# Nanobody mutations at a bacterial thioredoxin interface

The target was a bacterial thioredoxin, a small protein of the family that carries out thiol-disulfide exchange. Its site combined a largely hydrophobic strand with neighbouring helices bearing both nonpolar and charged side chains.

Target sequence: MSSIVELTKDSFQEAITPDNTLIVDFWAPWCGPCRGFAPVFEQAAEQNPDVTFAKVNTDVEQELAGALGIRSIPTLMVFREQVLLFSQPGALSAGQLDELLEKIKAVDMAKVHQEIAAAQDGSEK

Starting nanobody (VHH) sequence: EVQLVESGGGLVQPGRSLTLSCAASGFDFDIYYMGWYRQAPGKQRELVAAIQFTATEYADSVKGRFTISRDNAKNSIYLQMNSLRPEDTALYYCARDVYTLGRRIAVWGQGTQVTVSS

Folding the sequences together gives this model.
């Protein structure tokens, strides 16, 4: 009953903002592991109101999933300040998801943005 | 500043094992996608194995023989290479990715040579 947002190709980009943390579960109805992960994801959404939790149904959104390089499901992506910090196929346990979210929130994003800017210049090794 | 330093390369006989290490500094280690790549003479650089958080992936040519692992306390990833073949001869690189939507940005180490010959 929570605030998990369903995203489509038309709304996906809008969900990634400069001041949010967005976690996206890419799933499909036929995917058993996806259905097993759903309660874990829902509970995390209730426990982390400062994070936007979203889902993409890859059966419906095949073009979006293809554009993002989704090759297996479930796949979990985390964006913070428009940076993709995490992209991993496979379901996580509740403990693993809690740990991931703690680490995402602890990232020094000013440093991350500096690293991305430097890498685009070709100055990082 | 982000730095990656590979080690553990060398000359080994076919069928033997080697462990490569990559020491990382300058970033929070365990949420990033990190990988081992290799480049044989006259070939393009190819992914060998990658690790991010709890997931791993492997090139088909190394599945069952190579294992990637991570030690967050040491800020290091490792590549255990078993049952080595002459075809595994290459310069092996460690890399870290972080990317904006639709693009991968990599930081590379300088590489460590692995030579498999009798």
């Amino acid at each position: 009953m929570s605030s998990i947002v369903e995203l489509t190709k038309d709304s996906f980009q809008e969900a990634i903002t400069p001041d949010n943390t967005l976690i996206v579960d890419f799933w499909a109805p036929w995917c058993g592991p996806c259905r097993g992960f759903a309660p874990v994801f829902e509970q995390a959404a209730e426990q982390n109101p400062d994070v936007t939790f979203a889902k993409v149904n890859t059966d419906v959104e095949q073009e979006l999933a293809g554009a993002l390089g989704i090759r297996s499901i479930p796949t979990l992506m985390v964006f913070r300040e428009q940076v993709l910090l995490f992209s991993q196929p496979g379901a996580l346990s509740a403990g693993q998801l809690d740990e991931l979210l703690e680490k995402i929130k602890a990232v020094d994003m000013a440093k991350v943005h500096q690293e991305i800017a430097a890498a685009q210049d070709g100055s990082e090794k | 500043e982000v730095q990656l330093v590979e080690s553990g390369g060398g000359l080994v006989q076919p069928g033997r094992s080697l462990t490569l290490s990559c020491a990382a500094s300058g970033f929070d280690f365990d949420i990033y996608y990190m990988g081992w790549y290799r480049q044989a003479p006259g070939k393009q650089r190819e992914l060998v194995a990658a690790i991010q958080f709890t997931a791993t992936e492997y090139a088909d040519s190394v599945k069952g023989r190579f294992t990637i692992s991570r030690d967050n306390a040491k800020n290091s990833i490792y590549l255990q290479m078993n049952s080595l073949r002459p075809e595994d001869t290459a310069l092996y690189y460690c890399a870290r990715d972080v990317y904006t939507l639709g693009r991968r940005i990599a930081v590379w180490g300088q590489g460590t040579q692995v030579t498999v010959s009798s």

All structures and binding outcomes here were computed, reflecting a prediction model's assessment of the interface rather than measurement. Numbering runs sequentially along each chain, not by an antibody scheme.

At the start, the nanobody's first binding loop, CDR1, lay against target Lys103 and Ile104. CDR2 met the target strand from Leu85 to Gln88 and the adjacent helix, while CDR3 reached target Leu84 and the helix carrying Glu115 and Ile116. Each trial was compared with the working design, the best one up to that point.

## Trial 1: Ile31 to Gly, Gln52 to Tyr, Phe53 to Val

Together, these mutations were predicted to be severely damaging. Binder Ile31 had rested against target Lys103 and Ile104, Gln52 had hydrogen-bonded to the target's Leu85 backbone, and Phe53 had nestled among target Phe86, Leu92, Gln96, Glu99 and Leu100. The variant could not be placed reliably, so lost nonpolar packing is only a plausible explanation.

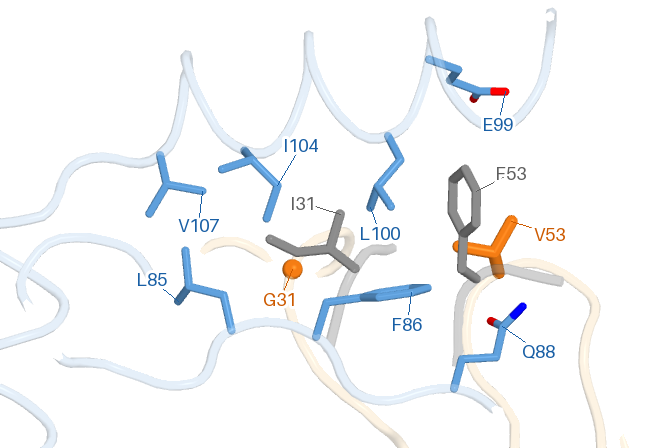
Phe53 to Val and Ile31 to Gly, overlaid on the earlier pose near target Phe86, Leu100 and Ile104, with old side chains gray, new ones orange and target residues blue. Dashes in these pictures mark polar contacts in a single prediction; the text follows the consensus of the predictions, so the two can differ.

## Trial 2: Phe53 to Lys, Tyr99 to Ile, Thr100 to Val

This variant scored far below the working design. In CDR3, Tyr99 had contacted target Leu84 and Thr100 had met target Ile116, but no dependable pose emerged afterwards. Lysine at binder position 53 may have suited the partly hydrophobic patch poorly, although its effect was not isolated.

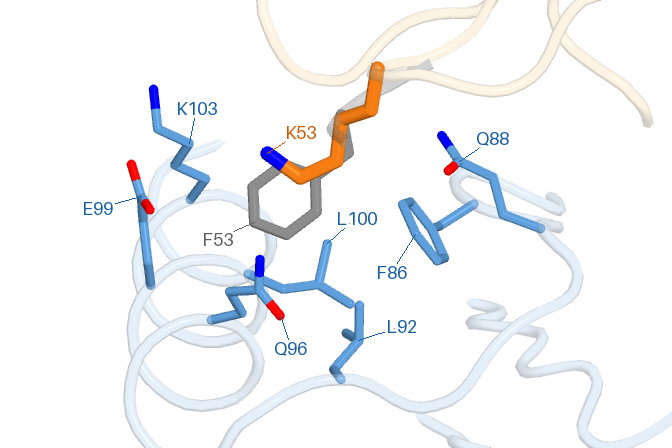
Phe53 to Lys, with target Phe86, Leu92, Glu99 and Leu100.

## Trial 3: Phe53 to Asp, Tyr99 to Arg

The pair was predicted to impair binding, and it left the nanobody's placement uncertain. Aspartate is short and costly to remove from water, so it probably could not replace the ring against target Phe86 and Leu100. The effect of binder Arg99 could not be separated out.

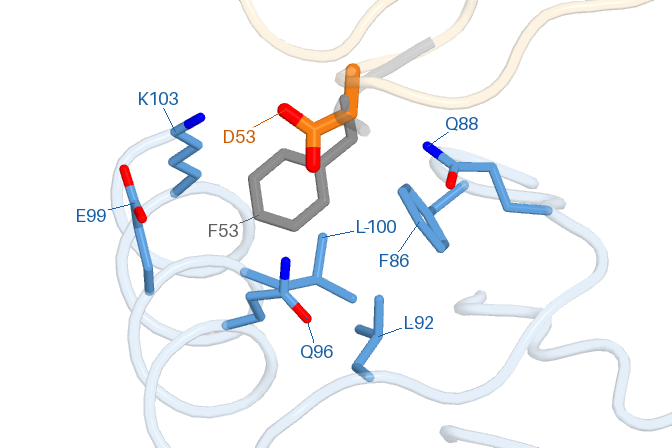
Phe53 to Asp, with target Phe86, Glu99 and Leu100.

## Trial 4: Ile31 to Val, Asp97 to Thr

These mutations were predicted to be tolerated, with no clear gain, and were not kept. Binder Val31, a carbon shorter than isoleucine, retained contact with target Lys103 but lost Ile104. Position 97 in CDR3 had no consistent target contact with either side chain.

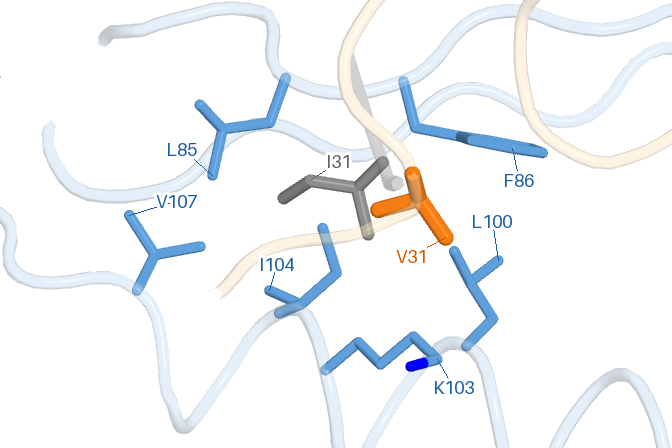
Ile31 to Val, with target Lys103 and Ile104.

## Trial 5: Asp30 to Gln, Tyr32 to Phe, Phe53 to His

This nanobody was predicted to bind more weakly. In CDR1, Asp30 had formed a salt bridge with target Lys103, while Tyr32 had only grazed target Leu85, Val107 and Val112. Removing that charge or making the ring at 53 more polar could have hurt, but the new pose was too uncertain to tell.

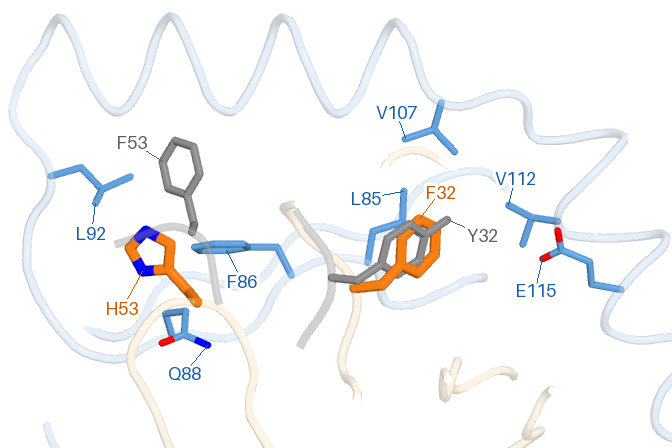
Phe53 to His and Tyr32 to Phe, with target Leu85, Phe86, Leu92 and Val107.

## Trial 6: Phe53 to Asn

Phe53 to Asn alone was predicted to be very harmful, and no reliable complex was obtained. This isolated the importance of the CDR2 phenylalanine. A small polar amide presumably could not cover target Phe86, Leu92 and Leu100 as the broad nonpolar ring had, a reading consistent with the earlier replacements.

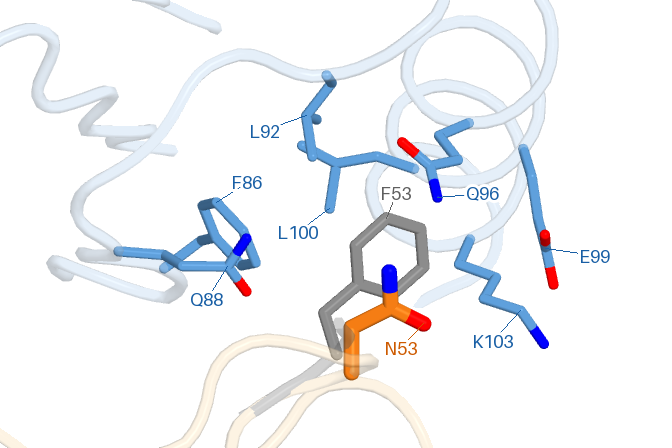
Phe53 to Asn, overlaid on the earlier pose, with target Phe86, Leu92 and Leu100.

## Trial 7: Ile31 to Tyr, Val107 to Tyr

The double tyrosine variant scored below the working design and had no well-defined pose. Binder Val107, in CDR3, had made no lasting target contact, whereas Ile31 had sat against target Lys103 and Ile104. Crowding at 31 is a possible cause, though an indirect effect through CDR3 cannot be excluded.

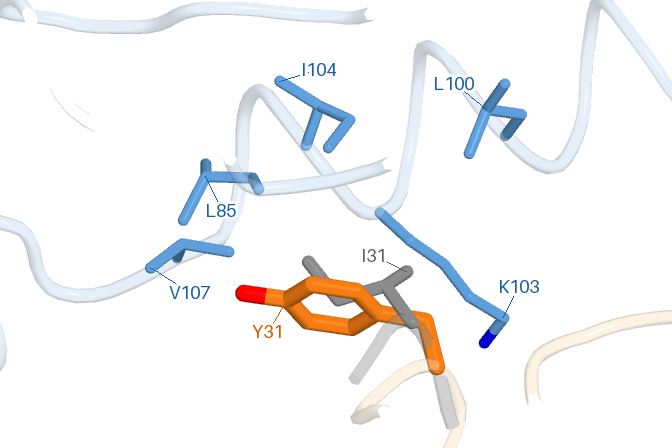
Ile31 to Tyr, with target Leu100, Lys103 and Ile104.

## Trial 8: Tyr32 to Phe, Tyr99 to Arg

This pair was predicted to be advantageous and entered the working design. Binder Phe32 packed against target Leu85 and Val107, which tyrosine had only brushed, and binder Ile31 gained contact with target Leu100. Arg99 preserved both the packing and the backbone-to-backbone hydrogen bond with target Leu84. Losing the hydroxyl may have let the ring at 32 settle onto a nonpolar surface, but neither mutation was tested alone.

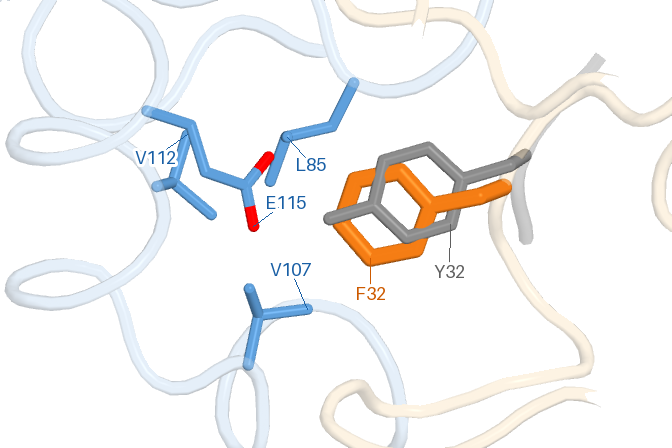
Tyr32 to Phe, with target Leu85, Val107 and Val112.

## Trial 9: Arg103 to Ser

Arg103 to Ser was predicted to be harmless but no better, so arginine stayed. This CDR3 residue had skimmed target Ile116, Ala119 and Asp121, and serine made no persistent contact. Those peripheral touches apparently contributed little.

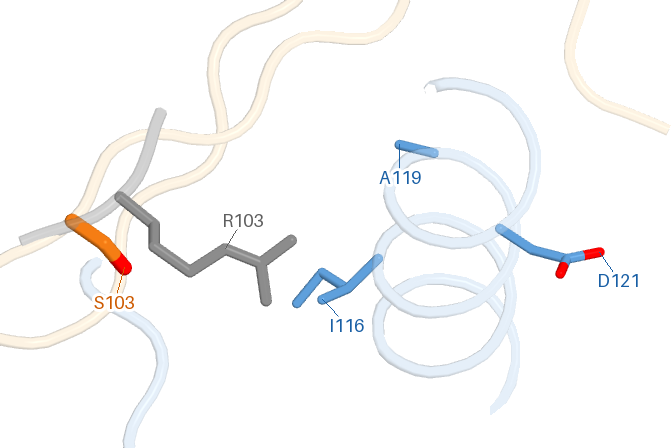
Arg103 to Ser, with target Ile116, Ala119 and Asp121.

## Trial 10: Ile31 to Val, Val98 to Ile, Ala106 to Thr

These mutations were predicted to improve binding, and all were carried forward. In CDR3, Val98 had packed only against target Ile116, while the longer Ile98 also reached target Val112 and Glu115. Binder residue 31 exchanged target Phe86, Leu100 and Lys103 for Ile104, and binder Thr106 came lightly against target Glu124. Fuller coverage of the helix by Ile98 is a likely contributor, though the gain belongs to the combination.

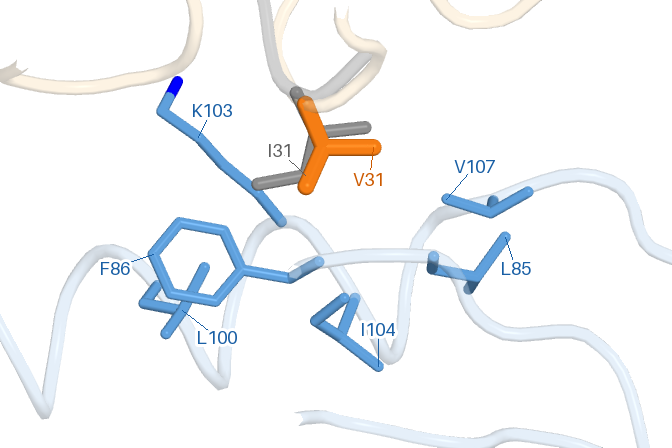
Ile31 to Val, with target Phe86, Leu100, Lys103 and Ile104.

## Trial 11: Asp30 to Glu, Ala55 to Ser, Arg103 to Ser

The variant scored about level with the working design and was set aside. Binder Glu30 kept the salt bridge to target Lys103 but approached the like-charged Glu99. Ser55 in CDR2 still met target Gln88, and binder Ser103 remained peripheral. Binder Asp28 lost its contacts with target Val107 and Asp108, and Ile98 lost target Glu115, without evident net cost.

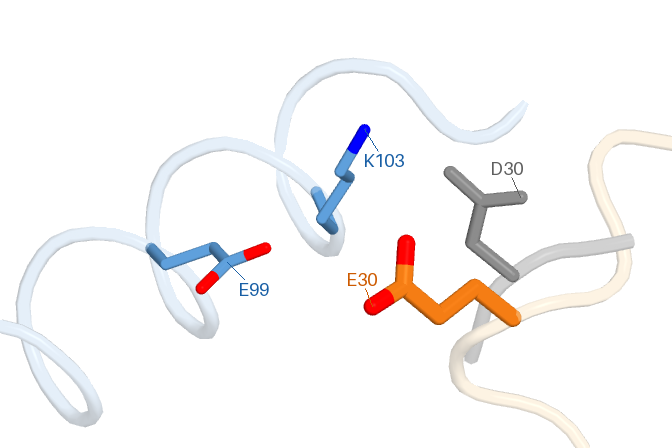
Asp30 to Glu, with target Glu99 and Lys103.

## Trial 12: Ile98 to Thr, Arg104 to Ala

With these mutations, the nanobody was predicted to bind much more weakly. Binder Thr98 gave up the packing against target Val112, Glu115 and Ile116 and merely grazed Val83, suggesting that a smaller, polar residue suited this helix poorly. Binder Ala104 lost a faint contact with target Glu124. In CDR1, Phe32 gained target Val112 while Asp28 lost target Val107.

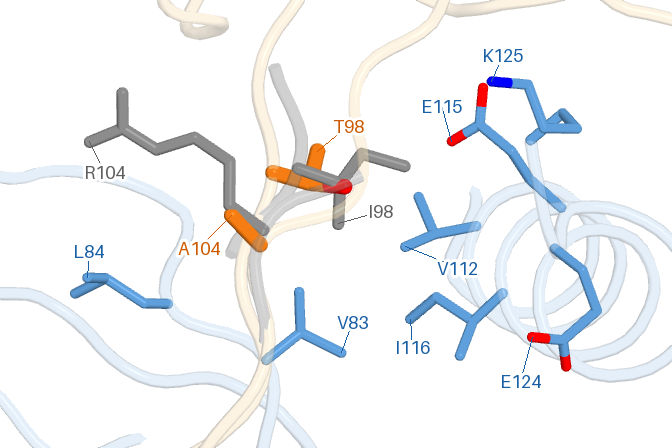
Ile98 to Thr and Arg104 to Ala, with target Val112, Glu115, Ile116 and Glu124.

## Trial 13: Arg104 to Ala

By itself, Arg104 to Ala was predicted to be harmful, though less so than the preceding pair, implying that Thr98 had added damage. The arginine's marginal contact with target Glu124 hardly explains the result. Binder Ile98 lost target Glu115 while Thr100 gained target Ile116, so CDR3 may have shifted.

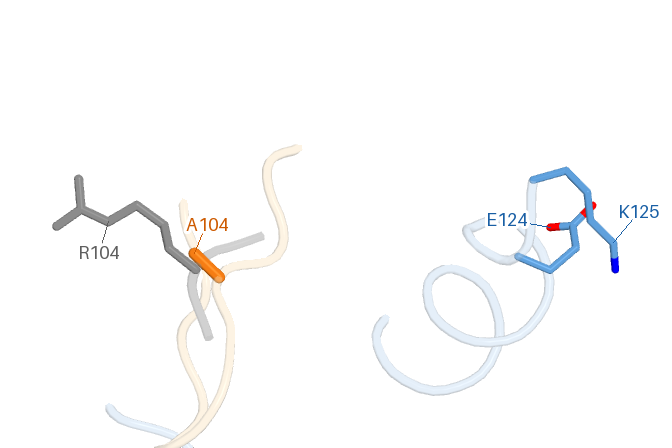
Arg104 to Ala, with target Glu124 and Lys125.

## Trial 14: Phe32 to Tyr, Phe53 to Leu, Arg96 to Lys

This set was predicted to impair binding greatly. Binder Leu53 retained only target Phe86 from the ring's broad patch, and Tyr32 merely brushed target Val107 and Val112. Binder Lys96 preserved the salt bridge to target Glu115, but Asp28 and Ile98 both lost target contacts. The reduced packing suggests that shape matters at 53 as well as hydrophobicity.

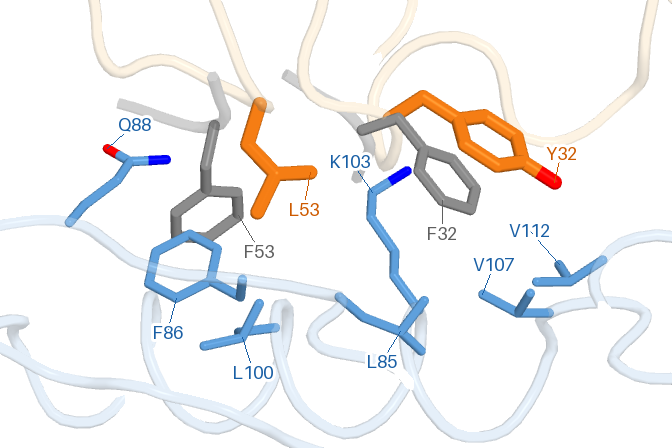
Phe53 to Leu and Phe32 to Tyr, with target Leu85, Phe86, Leu100 and Val107.

## Trial 15: Gly102 to Glu

Gly102 to Glu was predicted to be helpful and joined the working design. The CDR3 glycine had made no regular target contact, and glutamate only just reached target Gln13. Elsewhere, binder Gln52 gained a hydrogen bond to the backbone of target Ser87. The local contact explains little; replacing a flexible glycine may have steadied the loop.

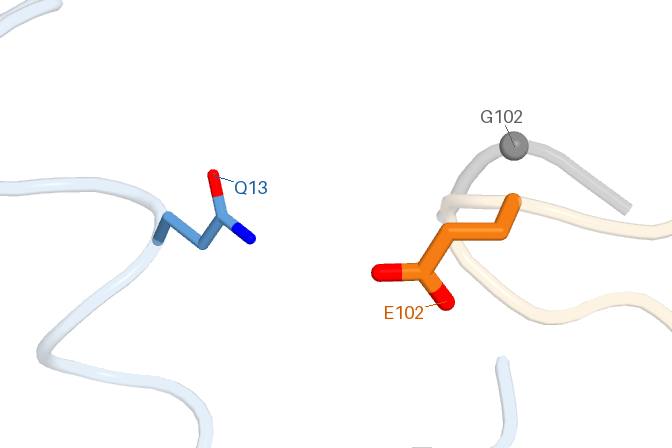
Gly102 to Glu, with target Gln13.

## Trial 16: Asp28 to Gly, Ala55 to Arg, Arg103 to Glu

The combination was predicted to be highly damaging. Binder Gly28 lost the hydrogen bond to the target's Asp108 backbone and most contact with target Val107. Binder Arg55 bonded to the backbone of target Pro89, and Glu103 to target Gln120, but CDR2 lost its hydrogen bonds to target Ser87 and Gln88. The bulky arginine may have displaced that loop from the strand.

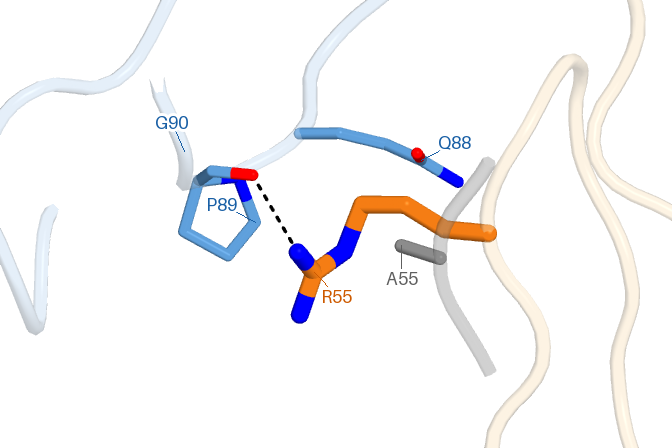
Ala55 to Arg, with target Gln88, Pro89 and Gly90.

## Trial 17: Asp28 to Glu, Thr54 to Ile, Arg104 to Ala

This variant scored below the working design. Binder Glu28 kept target Val107 but lost the bond to Asp108, and binder Ile54 traded hydrogen bonds with target Gln88 for packing against Leu92. Binder position 104 had no stable contact before or after, yet Ile98 again lost target Glu115. Since Arg104 to Ala had been unfavorable alone, the cost of the lost bonds remains uncertain.

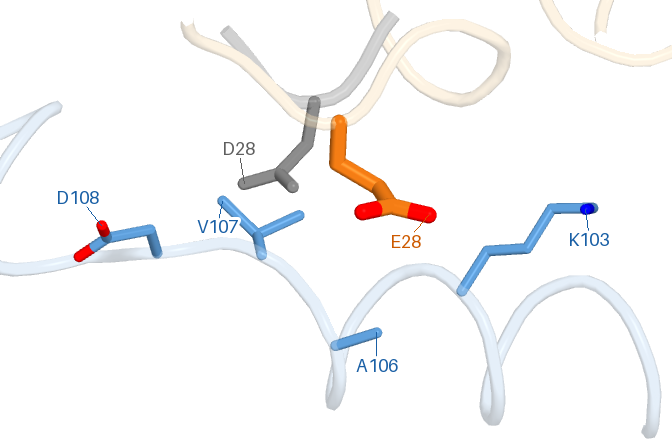
Asp28 to Glu, with target Val107 and Asp108.

## The resulting design

The best design came from trial 15 and scored far above the starting nanobody. It carried Ile31 to Val, Tyr32 to Phe, Val98 to Ile, Tyr99 to Arg, Gly102 to Glu and Ala106 to Thr, and its interface was predicted with confidence.

Final sequence: EVQLVESGGGLVQPGRSLTLSCAASGFDFDVFYMGWYRQAPGKQRELVAAIQFTATEYADSVKGRFTISRDNAKNSIYLQMNSLRPEDTALYYCARDIRTLERRITVWGQGTQVTVSS

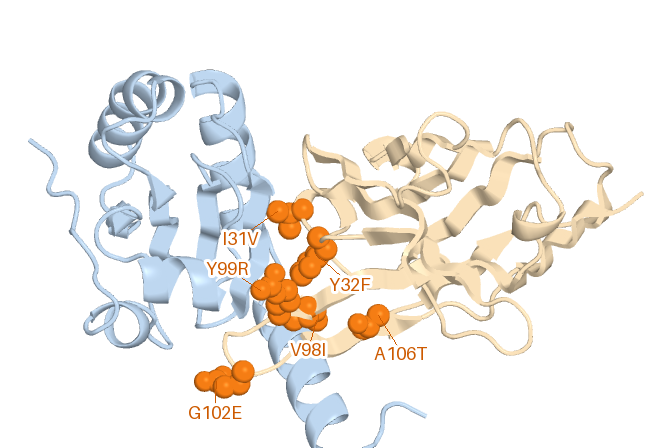
The whole final complex, with the target pale blue, the binder pale orange and side chains that differ from the start as orange spheres.

## What this target wants from a binder

The predictions favor well-fitted nonpolar side chains, most clearly binder Phe53 against target Phe86, Leu92 and Leu100. Every variant that replaced it fared worse. Evidence from combined mutations also favors Phe32 against target Leu85 and Val107, Ile98 against target Val112 and Ile116, and valine or isoleucine at binder position 31.

Around that packing, the favored models kept binder Gln52, Thr54 and a small residue at 55 along the target strand, with Asp28 bonded to the target's Asp108 backbone. They paired an acid at binder position 30 with target Lys103, and Arg96 with target Glu115. Binder position 99 held target Leu84 through its backbone as either tyrosine or arginine. In CDR3, Glu102 was preferred to glycine and Arg104 to alanine despite scant direct contact, while position 103 accepted serine.

The predictions argue against shrinking or adding polarity at binder positions 53 and 98, and against trimming Arg104. More tentatively, they disfavor glycine or tyrosine at 31 and mutations at 54 or 55 that break the hydrogen bonds to target Gln88.